# Shaping a nanobody against a CID domain

A tryptophan on one of the target's helices stands out in a site otherwise rich in leucines, isoleucines and arginines. The target is a CID domain-containing protein from Mesangiospermae, and the binder is a nanobody. Every structure and outcome here comes from computation, with no affinity measured.

Target sequence: MNKAKQVVETWDRQFHGSPREKRLAFLYLANDILQNSRRKGSEFVGEFWKVLPDALRDVIQNGDDFARNAALRLICIE

Starting nanobody: QVQLQESGGGLVQPGGSLRLSCAASGFTSDDSVFSWVRQAPGEGREWVSSIAWFNGSTWYADSVKGRFTIARDNVKNTLYLLMDSLKSDDTAVYYCAKKPFLSIDRESAYWGQGTQVTVSS

Co-folded model of the target and the binder:
Amino acid sequence: MNKAKQVVETWDRQFHGSPREKRLAFLYLANDILQNSRRKGSEFVGEFWKVLPDALRDVIQNGDDFARNAALRLICIE
Amino acid sequence: QVQLQESGGGLVQPGGSLRLSCAASGFTSDDSVFSWVRQAPGEGREWVSSIAWFNGSTWYADSVKGRFTIARDNVKNTLYLLMDSLKSDDTAVYYCAKKPFLSIDRESAYWGQGTQVTVSS
């Protein structure tokens, strides 16, 4: 089984099982994984792209101002 | 070396439409996110919309949702912003930006020079 697929599926399951206030931390975890994976290859990029667009929309739409602004910085510089 | 060049700005009446373009060159990464960011005189930068180059996933600011459409052309390496139902509040310099997805490192970001959009009666 693809190791990146297993990691991302676990991430997605835990994201949806987490309370609202914890979901931003999952986005930062995904960022860490993707930064390391870019240096060694991009297996994680394809797998995270399956789940991250919806997760980002959730935090932007349903998070507090801090979480929304932090999630926007992950998509855009400002 | 990534280069971004915006075009398509201009003067338009309220309710009008414009299409902005951002010609991109020099990038080799599929994990890039391209964004439109605007800045009105005397104000900070405001994120408008983003698109993931890899799969075409899009995000929009609430202030433009339903009126603006972000799009990409993989063959021409060009990013677009289709703006409909323009309002005076949309008056700004519009910038195209590119960065790796989920990167918070500003040093990985590239910006164009901007194109002016003016919505005035």

Numbering is sequential along each chain, without an antibody scheme. Each round changes the best nanobody so far, the incumbent, and is compared with it. Changes carry forward only where stated.

## Around CDR3

Round 1: What follows from T to N at position 28 and D to N at position 105?

Prediction: The ranking is about level. Neither position holds a steady target contact before or after, although binder R106 loses its salt bridge to target E78.

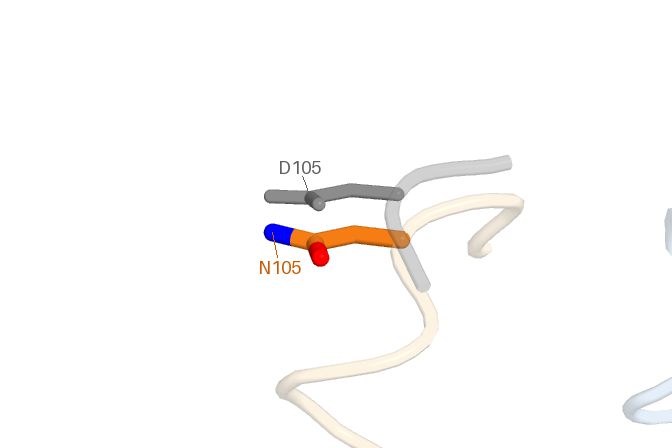
D to N at position 105, old side chain gray and new orange, with no target residue (blue in other close-ups) near enough to draw. The close-ups each come from a single predicted structure, whose polar contacts are dashed; some don't hold up in repeat predictions, and the text doesn't count them.

Round 2: What about K to G at position 99 and A to V at position 109?

Prediction: The variant ranks lower and cannot be placed reliably. Binder K99 hydrogen-bonds to the backbone of target L74 and lies along I75, C76 and I77, support that glycine probably cannot supply.

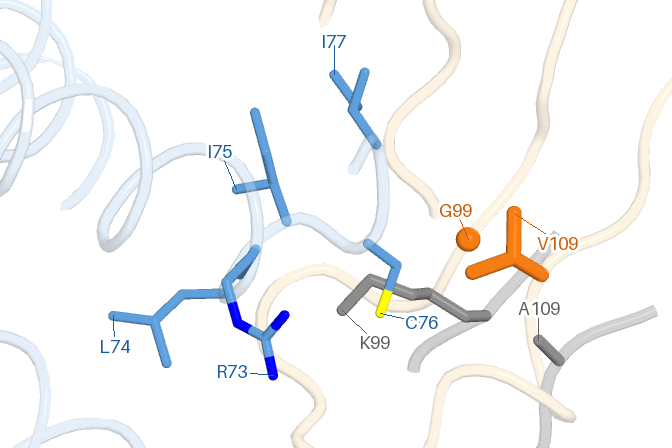
G99 and V109 replace K99 and A109 beside target R73 through I77.

Round 3: How do F to L at position 101 and L to R at position 102 fare?

Prediction: They come out behind, with an uncertain pose. The original residues both touch target L52 and L56, an oily patch where arginine's charge is plausibly unwelcome.

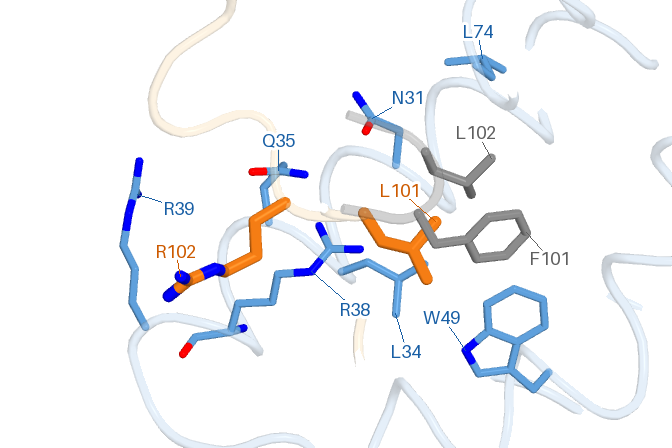
New L101 and R102, overlaid on the earlier pose, near target L34, R38 and W49.

## CDR2, CDR3 and the hydrophobic face

Round 4: What comes of A to F at position 52 and F to V at position 54?

Prediction: Modelled binding is essentially unchanged. Position 54 loses its hold on target W49, while position 52 keeps contact, so the new ring may compensate for the old.

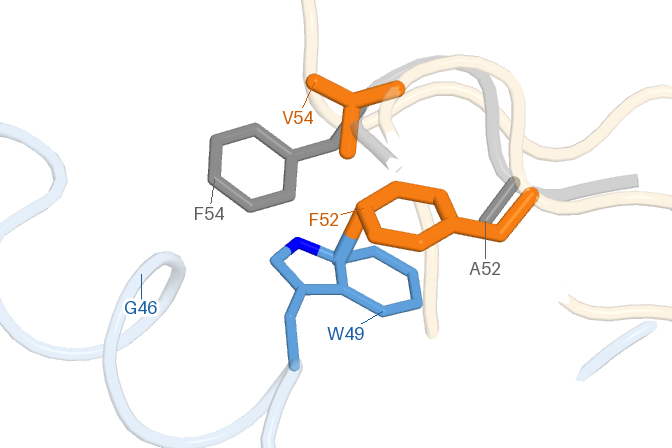
New F52 and V54 near target G46 and W49.

Round 5: What about L to M at position 102 and A to V at position 109?

Prediction: Predicted affinity rises sharply, and both changes enter the incumbent. Binder M102 keeps leucine's contacts with target N31, L52 and L74, gives up A30, L34 and L56, and adds a hydrogen bond from its backbone to N31. Binder V109, like alanine, meets target I77. Flexible methionine may seat the loop better, but neither change is tested alone.

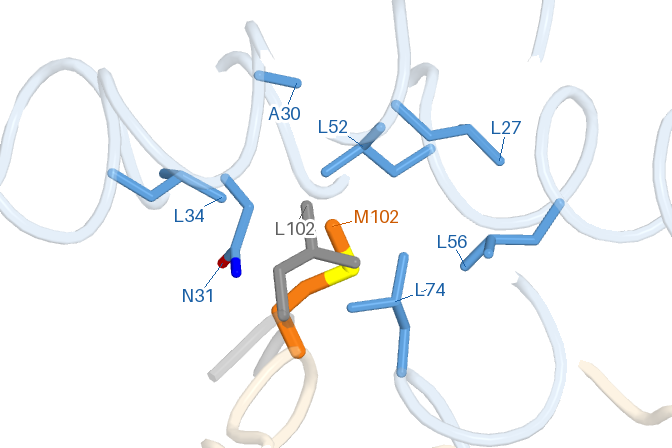
L to M at position 102 among target N31, L52 and L74.

Round 6: How do D to F at position 105 and R to Y at position 106 compare?

Prediction: Predicted binding is reduced. Position 105 still only grazes target I77, and 106 still rests against it, so the rings seem to add little. Binder F54 loses target P53.

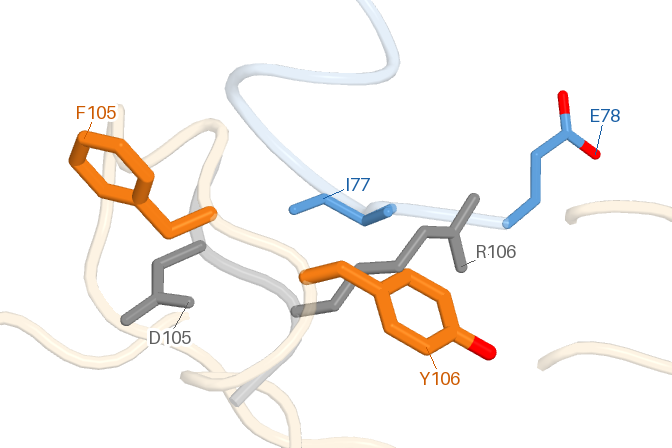
New F105 and Y106 near target I77 and E78.

Round 7: What happens with W to V at position 59 and M to Y at position 102?

Prediction: The design ranks far lower, in a different pose. Position 59 leaves target P53, R57 and I75 for N69, L72 and R73; position 102 leaves N31, L52 and L74 for W49 and P53. Tyrosine may be too bulky for methionine's niche, or valine too small to replace tryptophan.

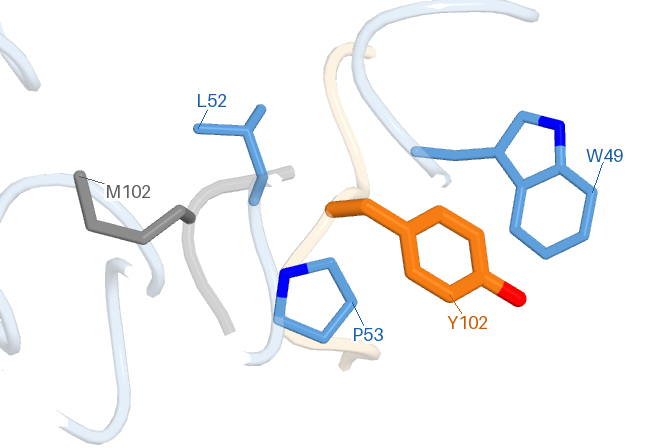
M to Y at position 102 near target W49, L52 and P53, with the old binder overlaid on the new pose.

Round 8: And F to M at position 101 with R to F at position 106?

Prediction: Computed affinity falls steeply, and no dependable pose emerges. Binder F101 ordinarily lies against target W49, L52 and L56, and R106 against target I77; either replacement could be responsible.

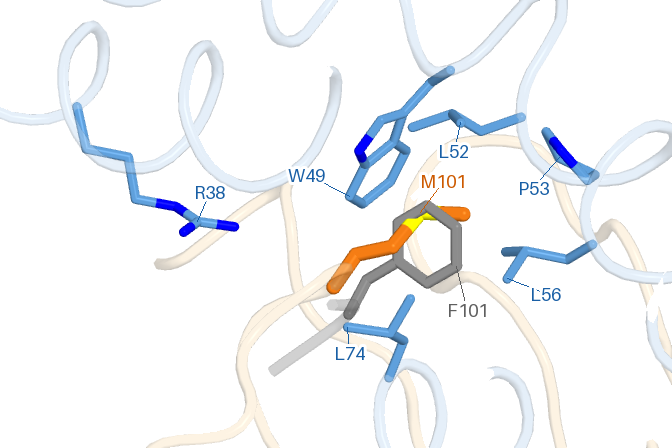
F to M at position 101 near target W49, L52 and L56.

Round 9: What if F to M at position 101 accompanies D to M at position 31?

Prediction: This comes out far behind. Binder M31 strengthens a faint contact with target W49 and reaches V45, but M101 loses target L52 and L56. All three rounds replacing F101 rank lower, suggesting that its ring matters.

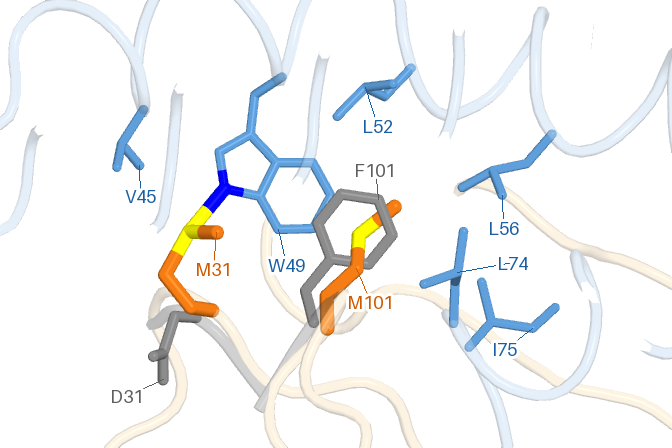
New M31 and M101 near target V45, W49, L52 and L56.

Round 10: What do T to W at position 58 and M to I at position 102 do?

Prediction: Predicted binding is greatly reduced. Position 58 keeps its backbone hydrogen bond to target R57, while position 102 loses its own to target N31. Isoleucine branches close to the backbone and may fit awkwardly, though the added tryptophan could also contribute.

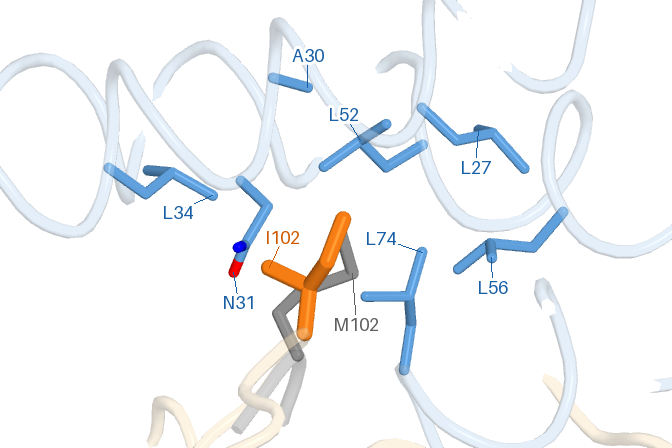
M to I at position 102 among target N31, L34, L52 and L74.

## The loops around target W49, P53 and N31

Round 11: What about D to R at position 30 and F to G at position 54?

Prediction: The variant ranks lower. Glycine gives up the ring's contacts with target W49 and P53, the likely cost, while position 30 goes from no steady contact to merely brushing W49.

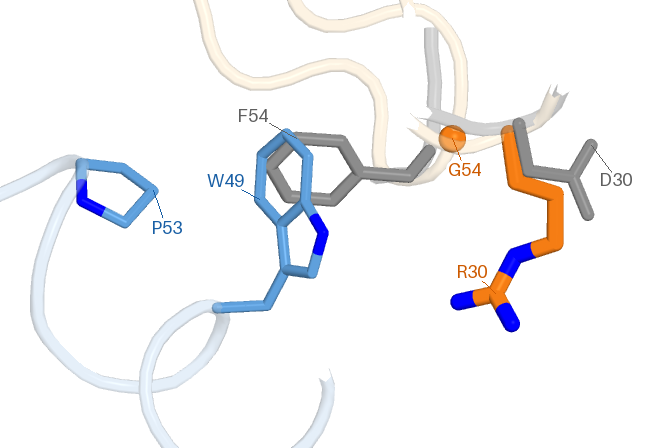
New R30 and G54 with target W49 and P53.

Round 12: How do S to D at position 50 and F to Y at position 54 fare?

Prediction: They fall far behind, without a trustworthy pose. Tyrosine retains an aromatic ring, so suspicion falls more on the charge replacing binder S50, close to nonpolar target I75 and C76.

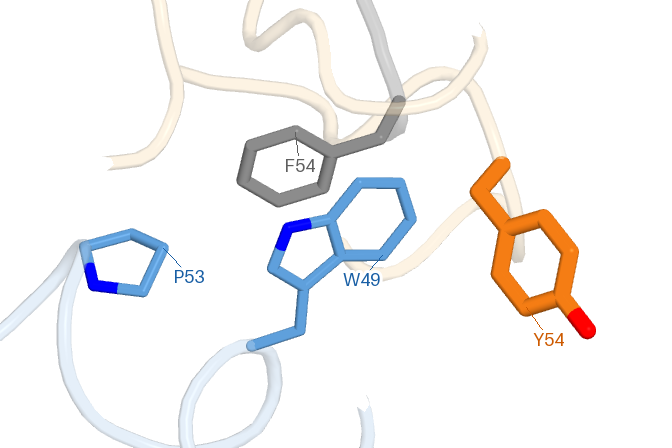
F to Y at position 54 beside target W49 and P53.

Round 13: What follows from D to G at position 31 and I to N at position 104?

Prediction: Expected affinity falls. Position 31 still skims target W49, and 104 trades light contacts with target R73 and L74 for N31 and Q35. These contacts do not explain the drop.

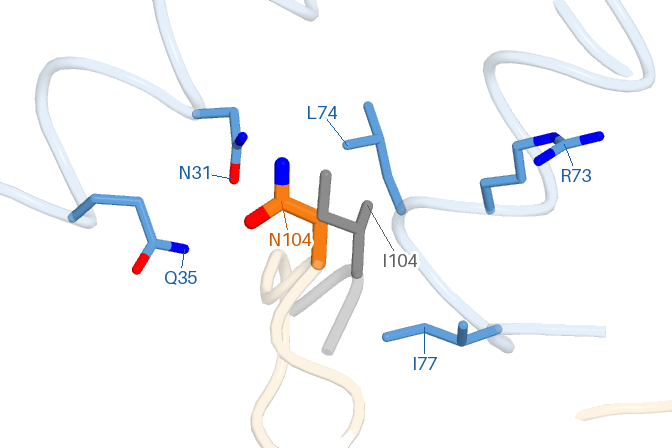
I to N at position 104 near target N31, Q35 and I77.

Round 14: What about S to E at position 57 and S to D at position 103?

Prediction: The design ranks much lower. Binder E57 keeps target P53 and gains a salt bridge to target R57, but also approaches target D54, whose repulsion may outweigh the gain. Position 103 remains in slight contact only.

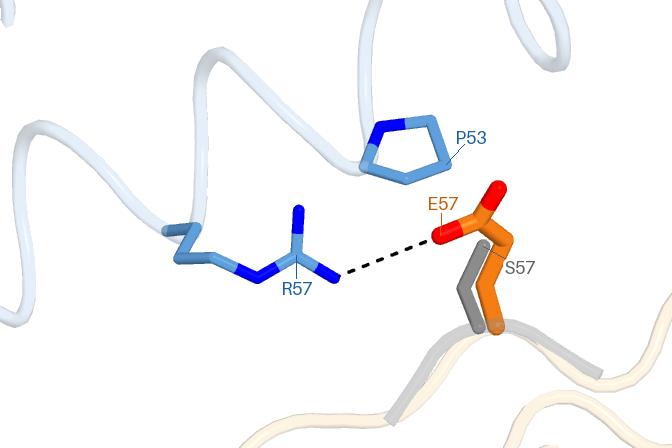
S to E at position 57 beside target P53 and R57.

Round 15: What comes of S to K at position 50 and F to M at position 54?

Prediction: Modelled binding is strongly reduced, and the pose is unresolved. Position 50 may tolerate neither charge, although this variant also lacks the ring that meets target W49 and P53.

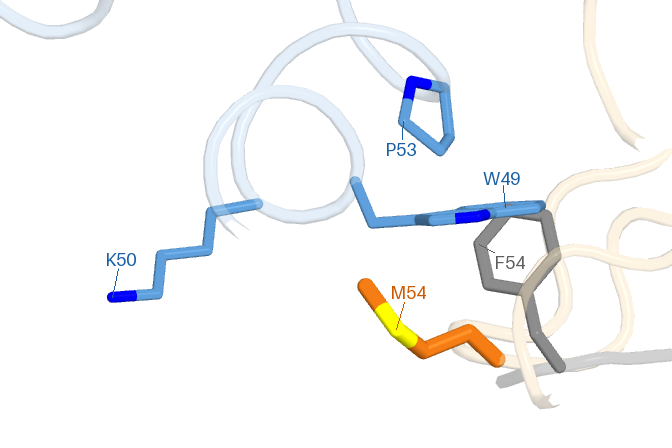
F to M at position 54 near target W49, K50 and P53.

Round 16: How do M to L at position 102 and S to Y at position 103 compare?

Prediction: They come out far behind. Leucine keeps the hydrogen bonds to target N31 and L74, and tyrosine newly reaches target Q35 and R38. Binder F54 loses target P53, but the contacts offer no clear explanation.

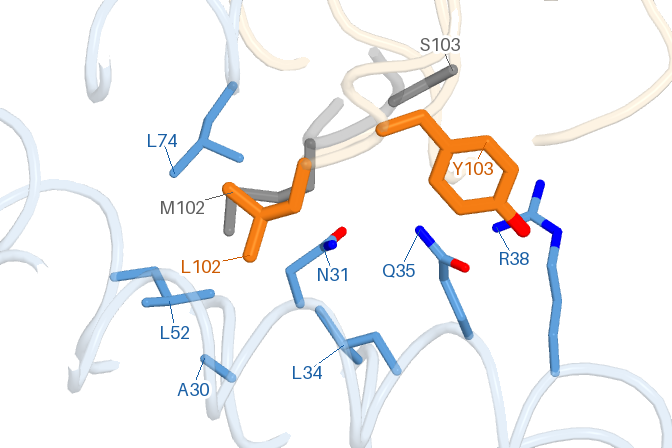
New L102 and Y103 near target N31, Q35, R38 and L74.

## The target's C-terminal loop

Round 17: What happens with V to M at position 33 and S to G at position 35?

Prediction: Predicted binding is improved, and both changes join the incumbent. Position 33 stays against target I75, while 35 exchanges target C76 for a light touch on I77. Binder V37 now meets I77, perhaps because glycine makes room. Binder D30 gains target W49 and D31 a salt bridge to target R38, although binder S57 and W59 lose contacts.

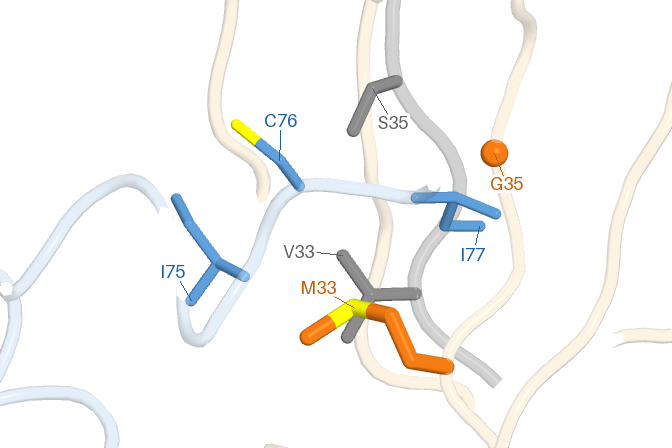
New M33 and G35 beside target I75, C76 and I77.

Round 18: What about F to G at position 54 and K to M at position 99?

Prediction: Computed affinity falls sharply, with no reliable pose. Glycine lacks the ring that meets target W49 and P53, and methionine cannot donate lysine's hydrogen bonds to the backbone of target L74 and C76. Both losses plausibly count.

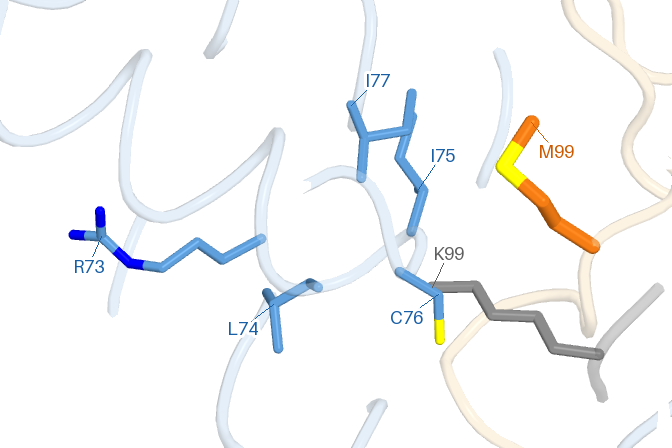
K to M at position 99 near target L74, C76 and I77.

Round 19: What do D to G at position 30 and V to D at position 109 do?

Prediction: The ranking hardly moves, and the incumbent stays. Their respective contacts with target W49 and I77 fade, while binder R106 gains a hydrogen bond to the backbone of target E78. Both positions appear tolerant.

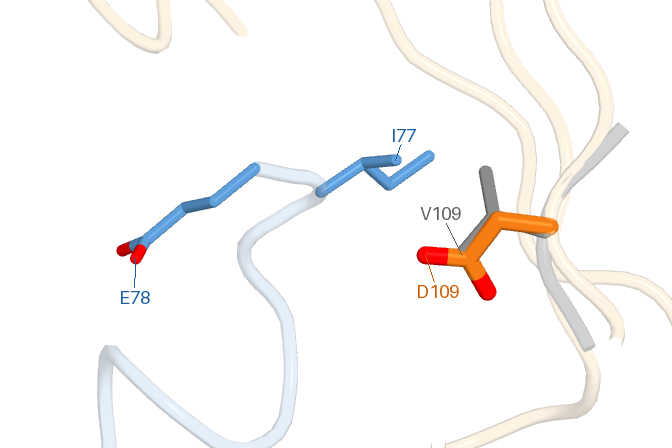
V to D at position 109 near target I77 and E78.

## The whole interface

The best design comes from round 17 and carries M33, G35, M102 and V109. It ranks far higher than the start, with moderate confidence in its predicted interface.

Final nanobody: QVQLQESGGGLVQPGGSLRLSCAASGFTSDDSMFGWVRQAPGEGREWVSSIAWFNGSTWYADSVKGRFTIARDNVKNTLYLLMDSLKSDDTAVYYCAKKPFMSIDRESVYWGQGTQVTVSS

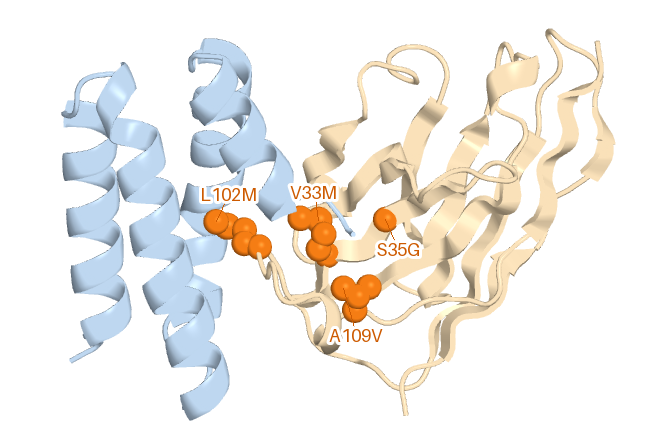
The final complex, target pale blue and binder pale orange, with changed side chains as orange spheres.

What does this target want from a binder? Because changes come in pairs, single-position preferences are inferences. In CDR3, the predictions favor aromatic F101 against target L52 and L56, flexible M102 by target N31 and L74, and K99 donating hydrogen bonds to the target's terminal loop. In CDR2, they favor aromatic F54 and W59 around target P53, and in CDR1, M33 paired with tiny G35 near target I75 to I77.

The predictions disfavor charge at binder position 50, acidic residues at 57 and 103 together, and charged, aromatic or beta-branched residues at 102. Extra rings at 105 and 106 bring no predicted benefit: the favored designs fit nonpolar side chains to the hydrophobic face while preserving CDR3's hydrogen bonds.